Substitutions in an antibody Fv against a DUF4258 protein

The target is a DUF4258 domain-containing protein from Planctomycetota, possibly just one domain of it. The site combines a largely hydrophobic patch of strands, an adjoining loop and the N-terminus.

Target sequence: MNLHDALIDWDEPDDENSNTGHIAEHGLTPDEVESALFDGDTTFDVSDSSGRPIAFGKTVTGRFIAIVFEVLNIADPLIVRPITAYEVSEPRK

Starting Fv: VH: QVQLQESGPGLVEPSGTLSLTCAVSGGSIIDKDVWTWVRQTPGTGLEWIGEIFVGFFALYNPSLKSRVTISVDKSKNQFSLKLSSVIAADTAAYYCARTERSPIYKEYWGQGTLVTVSS VL: DIQMTQSPSSLSASVGDRVSITCRASQNINNYLNWYQQKPGKAPKLLINAASKLQSGVPSRVSGSGSGTDFTLTISSLQSEDFATYYCQQSSGNSVTFGQGTKVEIK

This is the structural model for those sequences.
């Protein structure tokens, strides 16, 4: 399962509070986050604490990550914005 | 020619559960589609209830989210709405809708079904 | 929570008139706005998505404009089939909100 046809909204890297900066604090790049969001085995849920969507997927670089994101446009085009992402333990089996 | 048909009880007792099914014909429910419930009253107009990104997750109107569930049954080619603890204000025409994003953005709507909450 | 306010609530017009309906969002929604037409006893019909993109089969006399907080639907020369209720809908964020509707009636 993946986010077919979604556009991913990334801030300019030089913005002080950019989402690119937030994921870089966890050692992740936009390409890694996108690869996990679009991976066919990625699962989706809603965060209990924030009510925001969260994805759990593997990057092309072999890392299993959680991605907290928000929906900027729920219609056309579907636009999602990663807020933060970080490596987590992959469930076995 | 995708067609949508809402069905369910037209009368629900207060505090009960409103249950509707949207049957899909002329096409299959597939993972990249988005399926929506909307309701309408003369007093409140159109109100989005929520939608499910098939194979992903559902999003709900914050005012209803504690009482609402949207689910999909691909084997029956149906999706459904459950709204618990209903009150008179939940009396409305209920519509199901399908959003198709590729190759072009299109919406398909059911014809609507009236549900009355009354004792 | 984003509120959508349509103006006017209703209008009376004749065939051939130019009519405009406005929709104001309580905050910036970029161009994440749709317009719908609804006739009595029927489901809403999508006319315009993304503020200005006409749906297939919608006549060119119908147009949408605006971005940010202020949006306009215009029918340049009203026809008999255009008498209906029109709704704007915003899709910004995790939820969807409709305007209260504008009824276009024959004068």
């Amino acid at each position: 399962m993946n986010l077919h046809d979604a556009l991913i909204d990334w801030d300019e890297p030089d913005d002080e509070n950019s989402n690119t900066g937030h994921i870089a604090e966890h050692g992740l790049t936009p390409d890694e986050v996108e690869s996990a969001l679009f991976d066919g085995d990625t699962t989706f849920d809603v965060s209990d604490s924030s009510g925001r969507p969260i994805a759990f997927g593997k990057t092309v670089t072999g890392r299993f990550i959680a991605i907290v994101f928000e929906v900027l446009n729920i219609a056309d085009p579907l636009i999602v914005r990663p807020i933060t992402a970080y490596e987590v333990s992959e469930p076995r089996k | 020619q995708v067609q949508l048909q809402e069905s369910g009880p037209g009368l629900v007792e207060p505090s009960g559960t409103l249950s509707l099914t949207c049957a899909v014909s002329g096409g299959s429910i597939i993972d990249k589609d988005v399926w929506t419930w909307v309701r309408q009253t003369p007093g409140t107009g159109l109100e989005w209830i929520g939608e499910i990104f098939v194979g992903f997750f559902a999003l709900y109107n914050p005012s209803l989210k504690s009482r609402v569930t949207i689910s999909v049954d691909k084997s029956k080619n149906q999706f459904s709405l459950k709204l618990s603890s209903v009150i008179a204000a939940d009396t409305a025409a209920y519509y199901c809708a399908r959003t198709e994003r590729s190759p072009i953005y299109k919406e398909y709507w059911g014809q609507g079904t009236l549900v009355t909450v009354s004792s | 929570d984003i509120q959508m306010t349509q103006s006017p609530s209703s209008l009376s017009a004749s065939v051939g008139d130019r009519v405009s309906i406005t929709c104001r969002a309580s905050q910036n929604i970029n161009n994440y706005l749709n317009w719908y037409q609804q006739k009595p006893g029927k489901a809403p019909k999508l006319l315009i998505n993304a503020a200005s993109k006409l749906q297939s089969g919608v006549p060119s006399r119908v147009s949408g404009s605006g971005s940010g907080t202020d949006f306009t639907l215009t029918i340049s020369s009203l026809q008999s089939e255009d008498f209906a209720t029109y709704y704007c809908q915003q899709s910004s964020g995790n939820s969807v909100t409709f305007g209260q509707g504008t009824k276009v009636e024959i004068k």

H: and L: mark the binder's heavy and light chains, and unprefixed residues belong to the target. Numbering runs sequentially along each chain and follows no antibody scheme. All structures and outcomes here are computed, not measured in an assay. Each round modifies the parent, the best design so far, which is replaced only when a variant improves on it.

Round 1. Swap in L:Ser92→Asp and the binder ends up much weaker in the prediction. The CDR-L3 serine only grazes Leu72, yet with aspartate no reliable complex emerges. A charge beside that hydrophobic residue may be costly, but so faint a contact explains little.

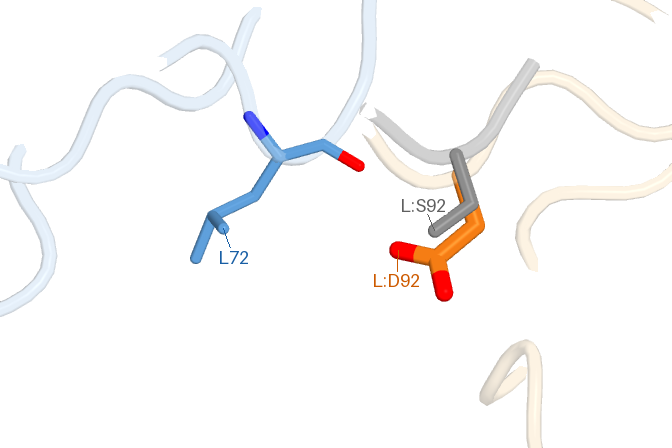
L:Ser92→Asp near Leu72, with the old side chain gray, the new one orange and the target blue. Each close-up shows one of several predicted models, with close polar atoms joined by dashes; only those that persist from model to model count as bonds in the text.

Round 2. Adding H:Phe57→Pro is expected to make binding far weaker. The CDR-H2 phenylalanine lies against Phe44, Pro53 and Phe69, and the variant has no dependable pose. Proline removes a ring well suited to this aromatic patch and may also distort the loop.

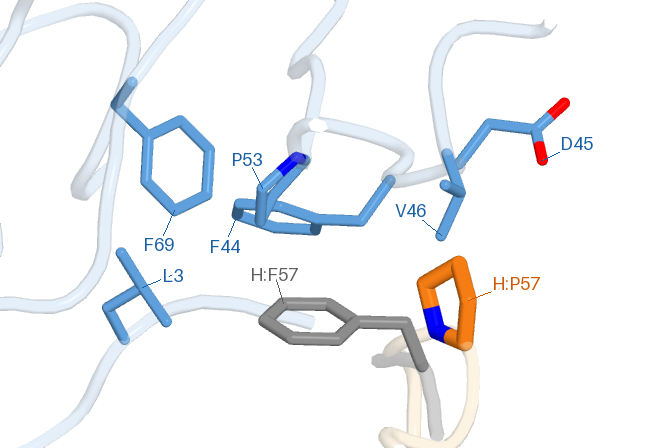
H:Phe57→Pro laid onto the parent's pose, near Phe44, Pro53 and Phe69.

Round 3. H:Arg101→Tyr is predicted to bind more tightly, and becomes the parent. In CDR-H3, arginine hydrogen-bonds to the backbone of Ile74 and Ala75 and rests on Ala75 and Leu78. Tyrosine keeps the Ile74 bond and that packing while also reaching Asp5, so a polar-tipped ring seems to suit this nonpolar loop. Elsewhere, H:Phe57 and H:Leu59 gain Val71 and L:Lys53 forms a salt bridge with Asp76, though L:Tyr32 leaves Leu72.

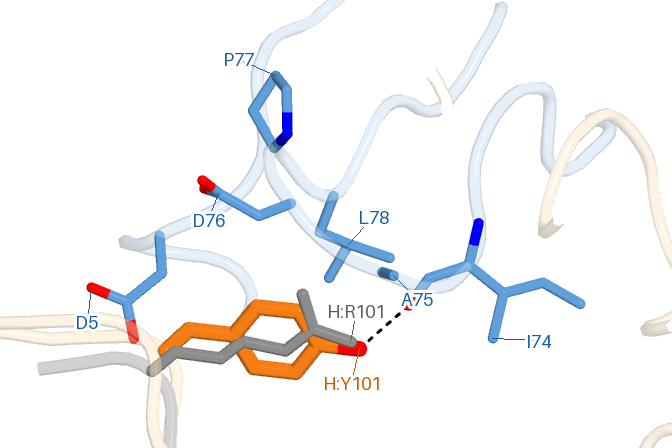
H:Arg101→Tyr with Asp5, Ile74, Ala75 and Leu78.

Round 4. The H:Phe53→Pro/L:Val96→Met variant, set against the parent, is a much weaker predicted binder. H:Phe53 in CDR-H2 covers Leu78, and L:Val96 in CDR-L3 meets Ile74. The variant cannot be placed with confidence. Losing the ring, bending the loop or crowding Ile74 could each be responsible.

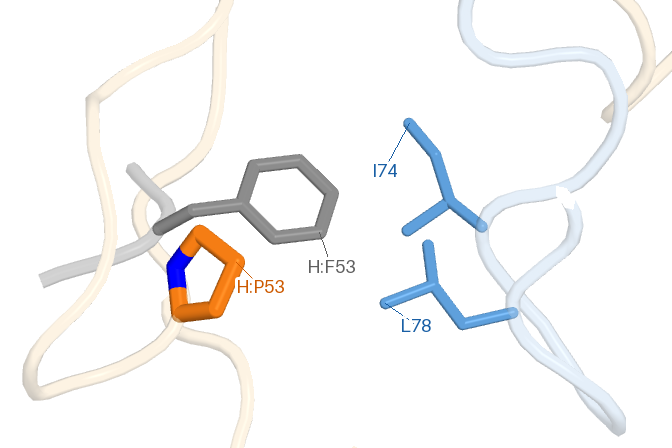
H:Phe53→Pro near Ile74 and Leu78.

Round 5. Swap in H:Tyr105→Glu and predicted binding weakens. This CDR-H3 tyrosine leans on Ala75 and Asp76, whereas glutamate makes no lasting contact, perhaps because Asp76 repels it. The Val71 packing and H:Tyr101's bond to Ile74 also disappear, although L:Asn49 gains a bond to the Asp76 backbone.

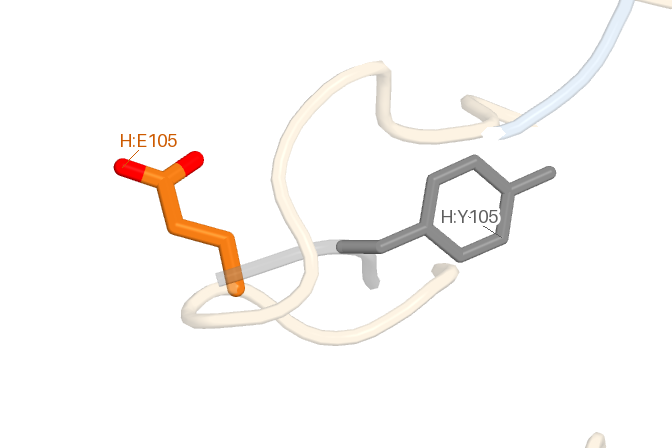
H:Tyr105→Glu, with the parent laid onto the new pose and no target residue close enough to draw.

Round 6. Adding H:Glu51→Arg should loosen binding, according to the prediction. The CDR-H2 glutamate hardly reaches Ile74. Arginine packs against it, but the pose shifts: H:Phe53 trades Leu78 for Val71 and Ile74, and H:Leu59 trades those residues for Pro53. The longer side chain apparently makes its contact at its neighbors' expense.

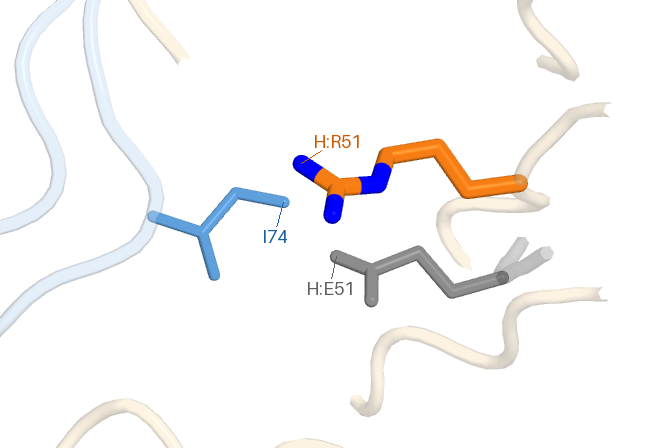
H:Glu51→Arg beside Ile74.

Round 7. H:Phe56→Glu/L:Ser91→Arg is predicted to be far looser than the parent. In CDR-H2, H:Phe56 covers Met1, Leu3 and Phe44; glutamate loses Leu3 and brings charge to a greasy surface. In CDR-L3, L:Ser91 hydrogen-bonds to Asn73, pairs backbones with Ile74 and touches Ala75; arginine merely packs on Ile74. Either loss could matter.

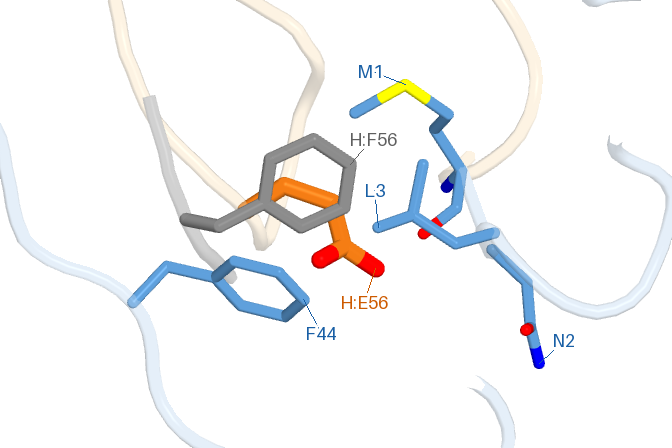
H:Phe56→Glu with Met1, Leu3 and Phe44.

Round 8. The H:Asp31→Glu variant is predicted to bind about as well as the parent, which stays. The CDR-H1 aspartate touches Met1, while the longer glutamate has no consistent partner, suggesting that this contact contributes little.

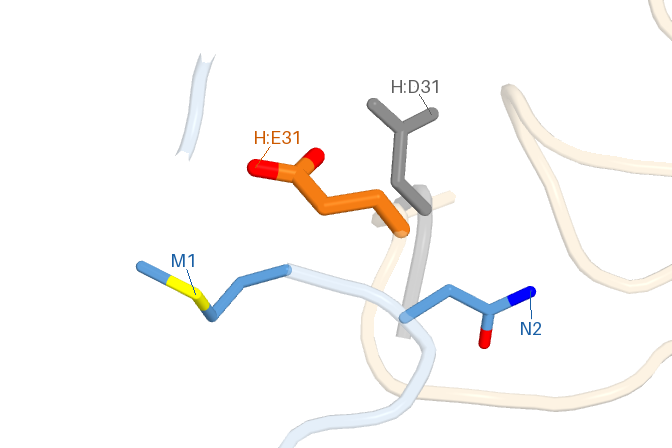
H:Asp31→Glu near Met1 and Asn2.

Round 9. Swap in H:Phe56→Leu/L:Gly93→Tyr and the binder ends up stronger in the prediction, so both carry forward. Leucine retains Met1, Leu3 and Phe44, suggesting that this spot needs no aromatic ring. In CDR-L3, tyrosine keeps glycine's backbone bond to Leu72, packs on that residue and adds a backbone bond to Val71. L:Asn94 gains Glu70 and a bond to the Val71 backbone, while L:Val96 leaves Ile74. Closer pairing with the target strand may explain the gain, but neither substitution is tested alone.

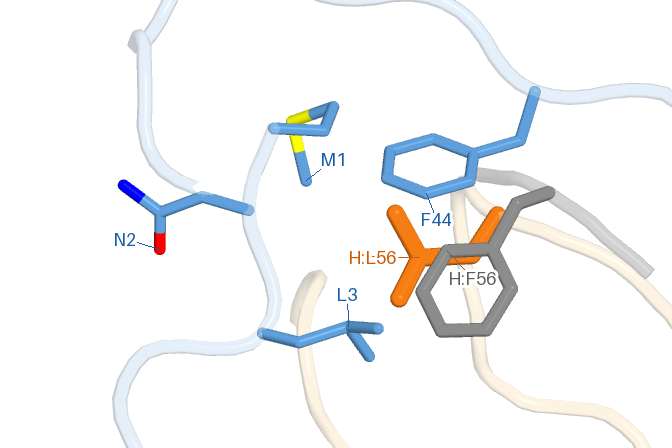
H:Phe56→Leu with Met1, Leu3 and Phe44.

Round 10. Adding H:Phe57→Ser/L:Ser95→Ile is expected to weaken binding greatly. No credible pose remains. Serine is too small and polar to replace a ring spanning Phe44, Pro53, Phe69 and Val71. That is the likelier cause, since L:Ser95 in CDR-L3 only brushes Ile74, but isoleucine may contribute.

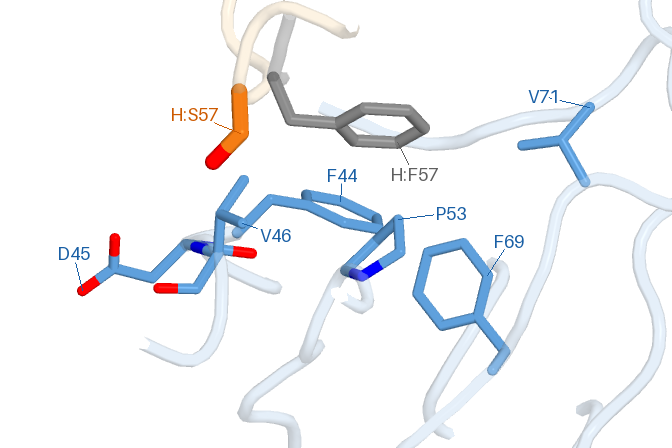
H:Phe57→Ser laid onto the parent's pose, near Phe44, Pro53, Phe69 and Val71.

Round 11. L:Lys53→His/L:Asn94→Tyr is predicted to bind far more loosely than the parent. The CDR-L2 lysine forms the Asp76 salt bridge, which a shorter, mostly neutral histidine is unlikely to keep. L:Asn94 touches Glu70 and bonds to the Val71 backbone, where tyrosine may be too bulky. With no trustworthy pose, these explanations cannot be separated.

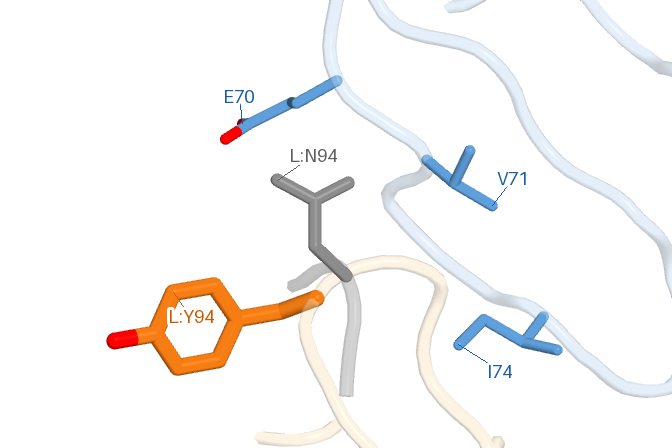
L:Asn94→Tyr laid onto the parent's pose, near Glu70, Val71 and Ile74.

Round 12. The H:Leu56→Ala/H:Tyr101→Thr variant is a much weaker predicted binder than the parent. Alanine keeps Phe44 but loses Met1 and Leu3. Threonine keeps Ala75 but loses Leu78 and the Ile74 bond. H:Phe53 also leaves Leu78, and L:Ser91 loses its bond to Asn73. Both replacements look too short, though their individual costs are unknown.

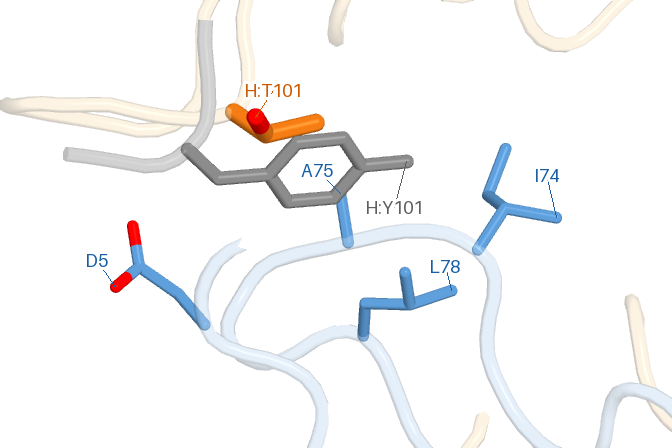
H:Tyr101→Thr with Ile74, Ala75 and Leu78.

Round 13. Swap in H:Phe57→Val and predicted affinity falls. Valine still meets Phe44 and Pro53 but falls short of Phe69 and Val71, and L:Tyr93 loses its backbone bond to Val71. Taken with proline and serine, this suggests that the position needs size as well as hydrophobicity.

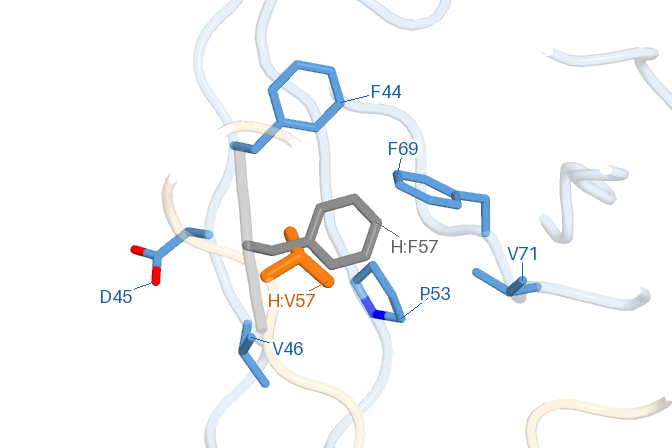
H:Phe57→Val with Phe44, Pro53, Phe69 and Val71.

Round 14. Adding H:Ser102→Arg is expected to leave binding about the same, so it is not kept. The CDR-H3 serine hydrogen-bonds to Asp5; arginine packs on that residue and bonds to its backbone. No salt bridge appears, and one polar contact seems simply to replace another.

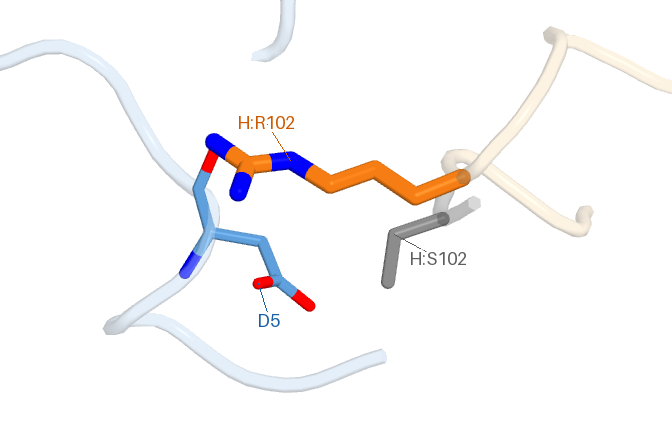
H:Ser102→Arg beside Asp5.

Round 15. H:Leu59→Phe is predicted to be looser than the parent. The CDR-H2 leucine touches Val71 and Ile74, while phenylalanine keeps Val71 and exchanges Ile74 for Pro53. The ring may fit less well, but other residues gain packing, so the contacts do not fully explain the decline.

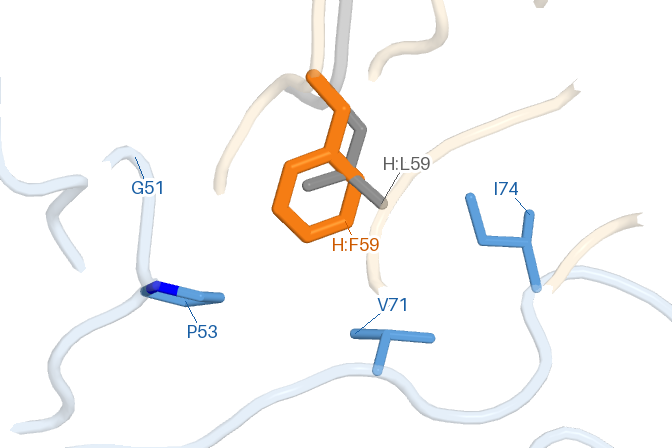
H:Leu59→Phe with Pro53, Val71 and Ile74.

Round 16. The H:Trp35→Leu/L:Ser95→Arg variant is a stronger predicted binder and becomes the parent. Position H:35 in CDR-H1 has no stable target contact before or after, and L:95 only skims Ile74 in both forms. L:Tyr32 regains Leu72 and L:Asn49 shifts its bond to the Asp76 backbone, while H:Leu59 loses Ile74 and H:Tyr101 loses Ala75. The benefit may be indirect; these contacts do not account for it.

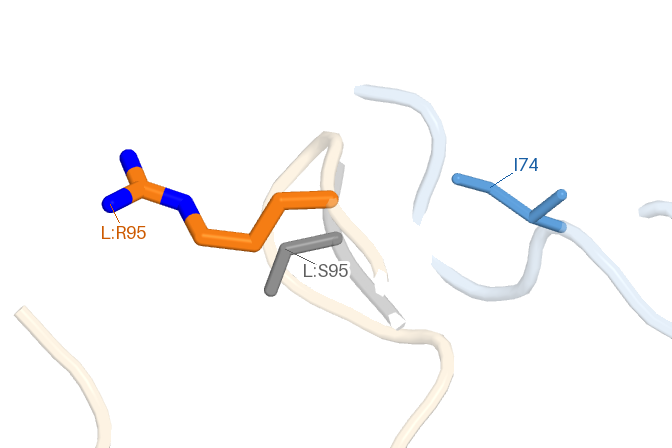
L:Ser95→Arg near Ile74.

Round 17. Swap in H:Lys32→Ala and predicted binding strengthens, so the substitution is kept. The CDR-H1 lysine packs against His4 and hydrogen-bonds to it, whereas alanine just grazes Met1. However, H:Asp33 and H:Phe53 now meet Met1 in place of H:Asp31, and H:Phe53 gains Ile74. Removing the long side chain may let the N-terminus settle against the heavy chain.

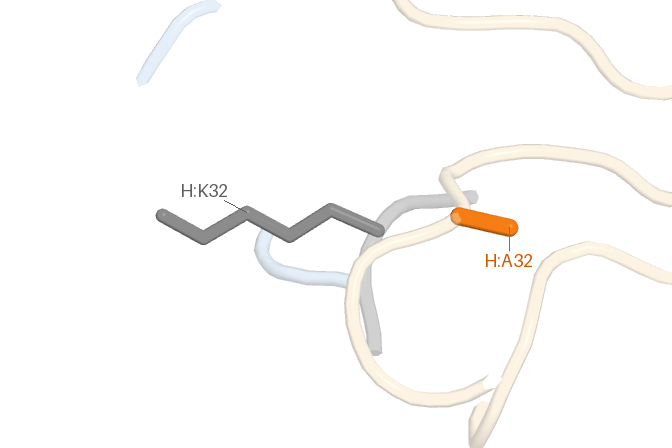
H:Lys32→Ala, with the parent laid onto the new pose and no target residue close enough to draw.

The best design carries H:Lys32→Ala/H:Trp35→Leu/H:Phe56→Leu/H:Arg101→Tyr/L:Gly93→Tyr/L:Ser95→Arg. It has a confidently modelled interface and is predicted to bind far better than the starting Fv.

Final Fv: VH: QVQLQESGPGLVEPSGTLSLTCAVSGGSIIDADVLTWVRQTPGTGLEWIGEIFVGLFALYNPSLKSRVTISVDKSKNQFSLKLSSVIAADTAAYYCARTEYSPIYKEYWGQGTLVTVSS VL: DIQMTQSPSSLSASVGDRVSITCRASQNINNYLNWYQQKPGKAPKLLINAASKLQSGVPSRVSGSGSGTDFTLTISSLQSEDFATYYCQQSSYNRVTFGQGTKVEIK

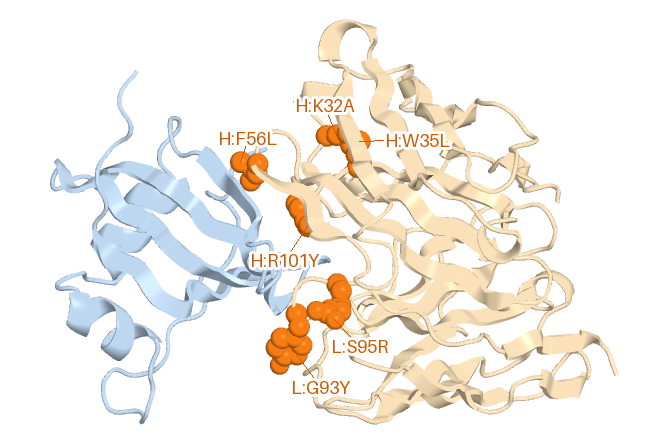
The final complex, with the target pale blue, the binder pale orange and side chains that differ from the start as orange spheres.

For this target, the predictions favor hydrophobic coverage from CDR-H2: a large aromatic at H:57 over Phe44, Pro53, Phe69 and Val71, leucine or phenylalanine at H:56 against Met1, Leu3 and Phe44, and leucine at H:59. H:Phe53 bridges Met1, Val71, Ile74 and Leu78. Tyrosines at H:101 and H:105 suit the loop from Ile74 to Leu78, and a small residue is preferred at H:32.

On the light chain, they favor a CDR-L3 that hydrogen-bonds along the backbone from Val71 to Ile74, with serines at L:91 and L:92, tyrosine at L:93 and asparagine at L:94. Support for L:91, L:93 and L:94, as for H:53 and H:56, comes from contacts and paired substitutions only. The predictions disfavor shrinking H:57, placing proline in CDR-H2, putting acids at L:92 or H:105, and adding bulk at H:51 or H:59.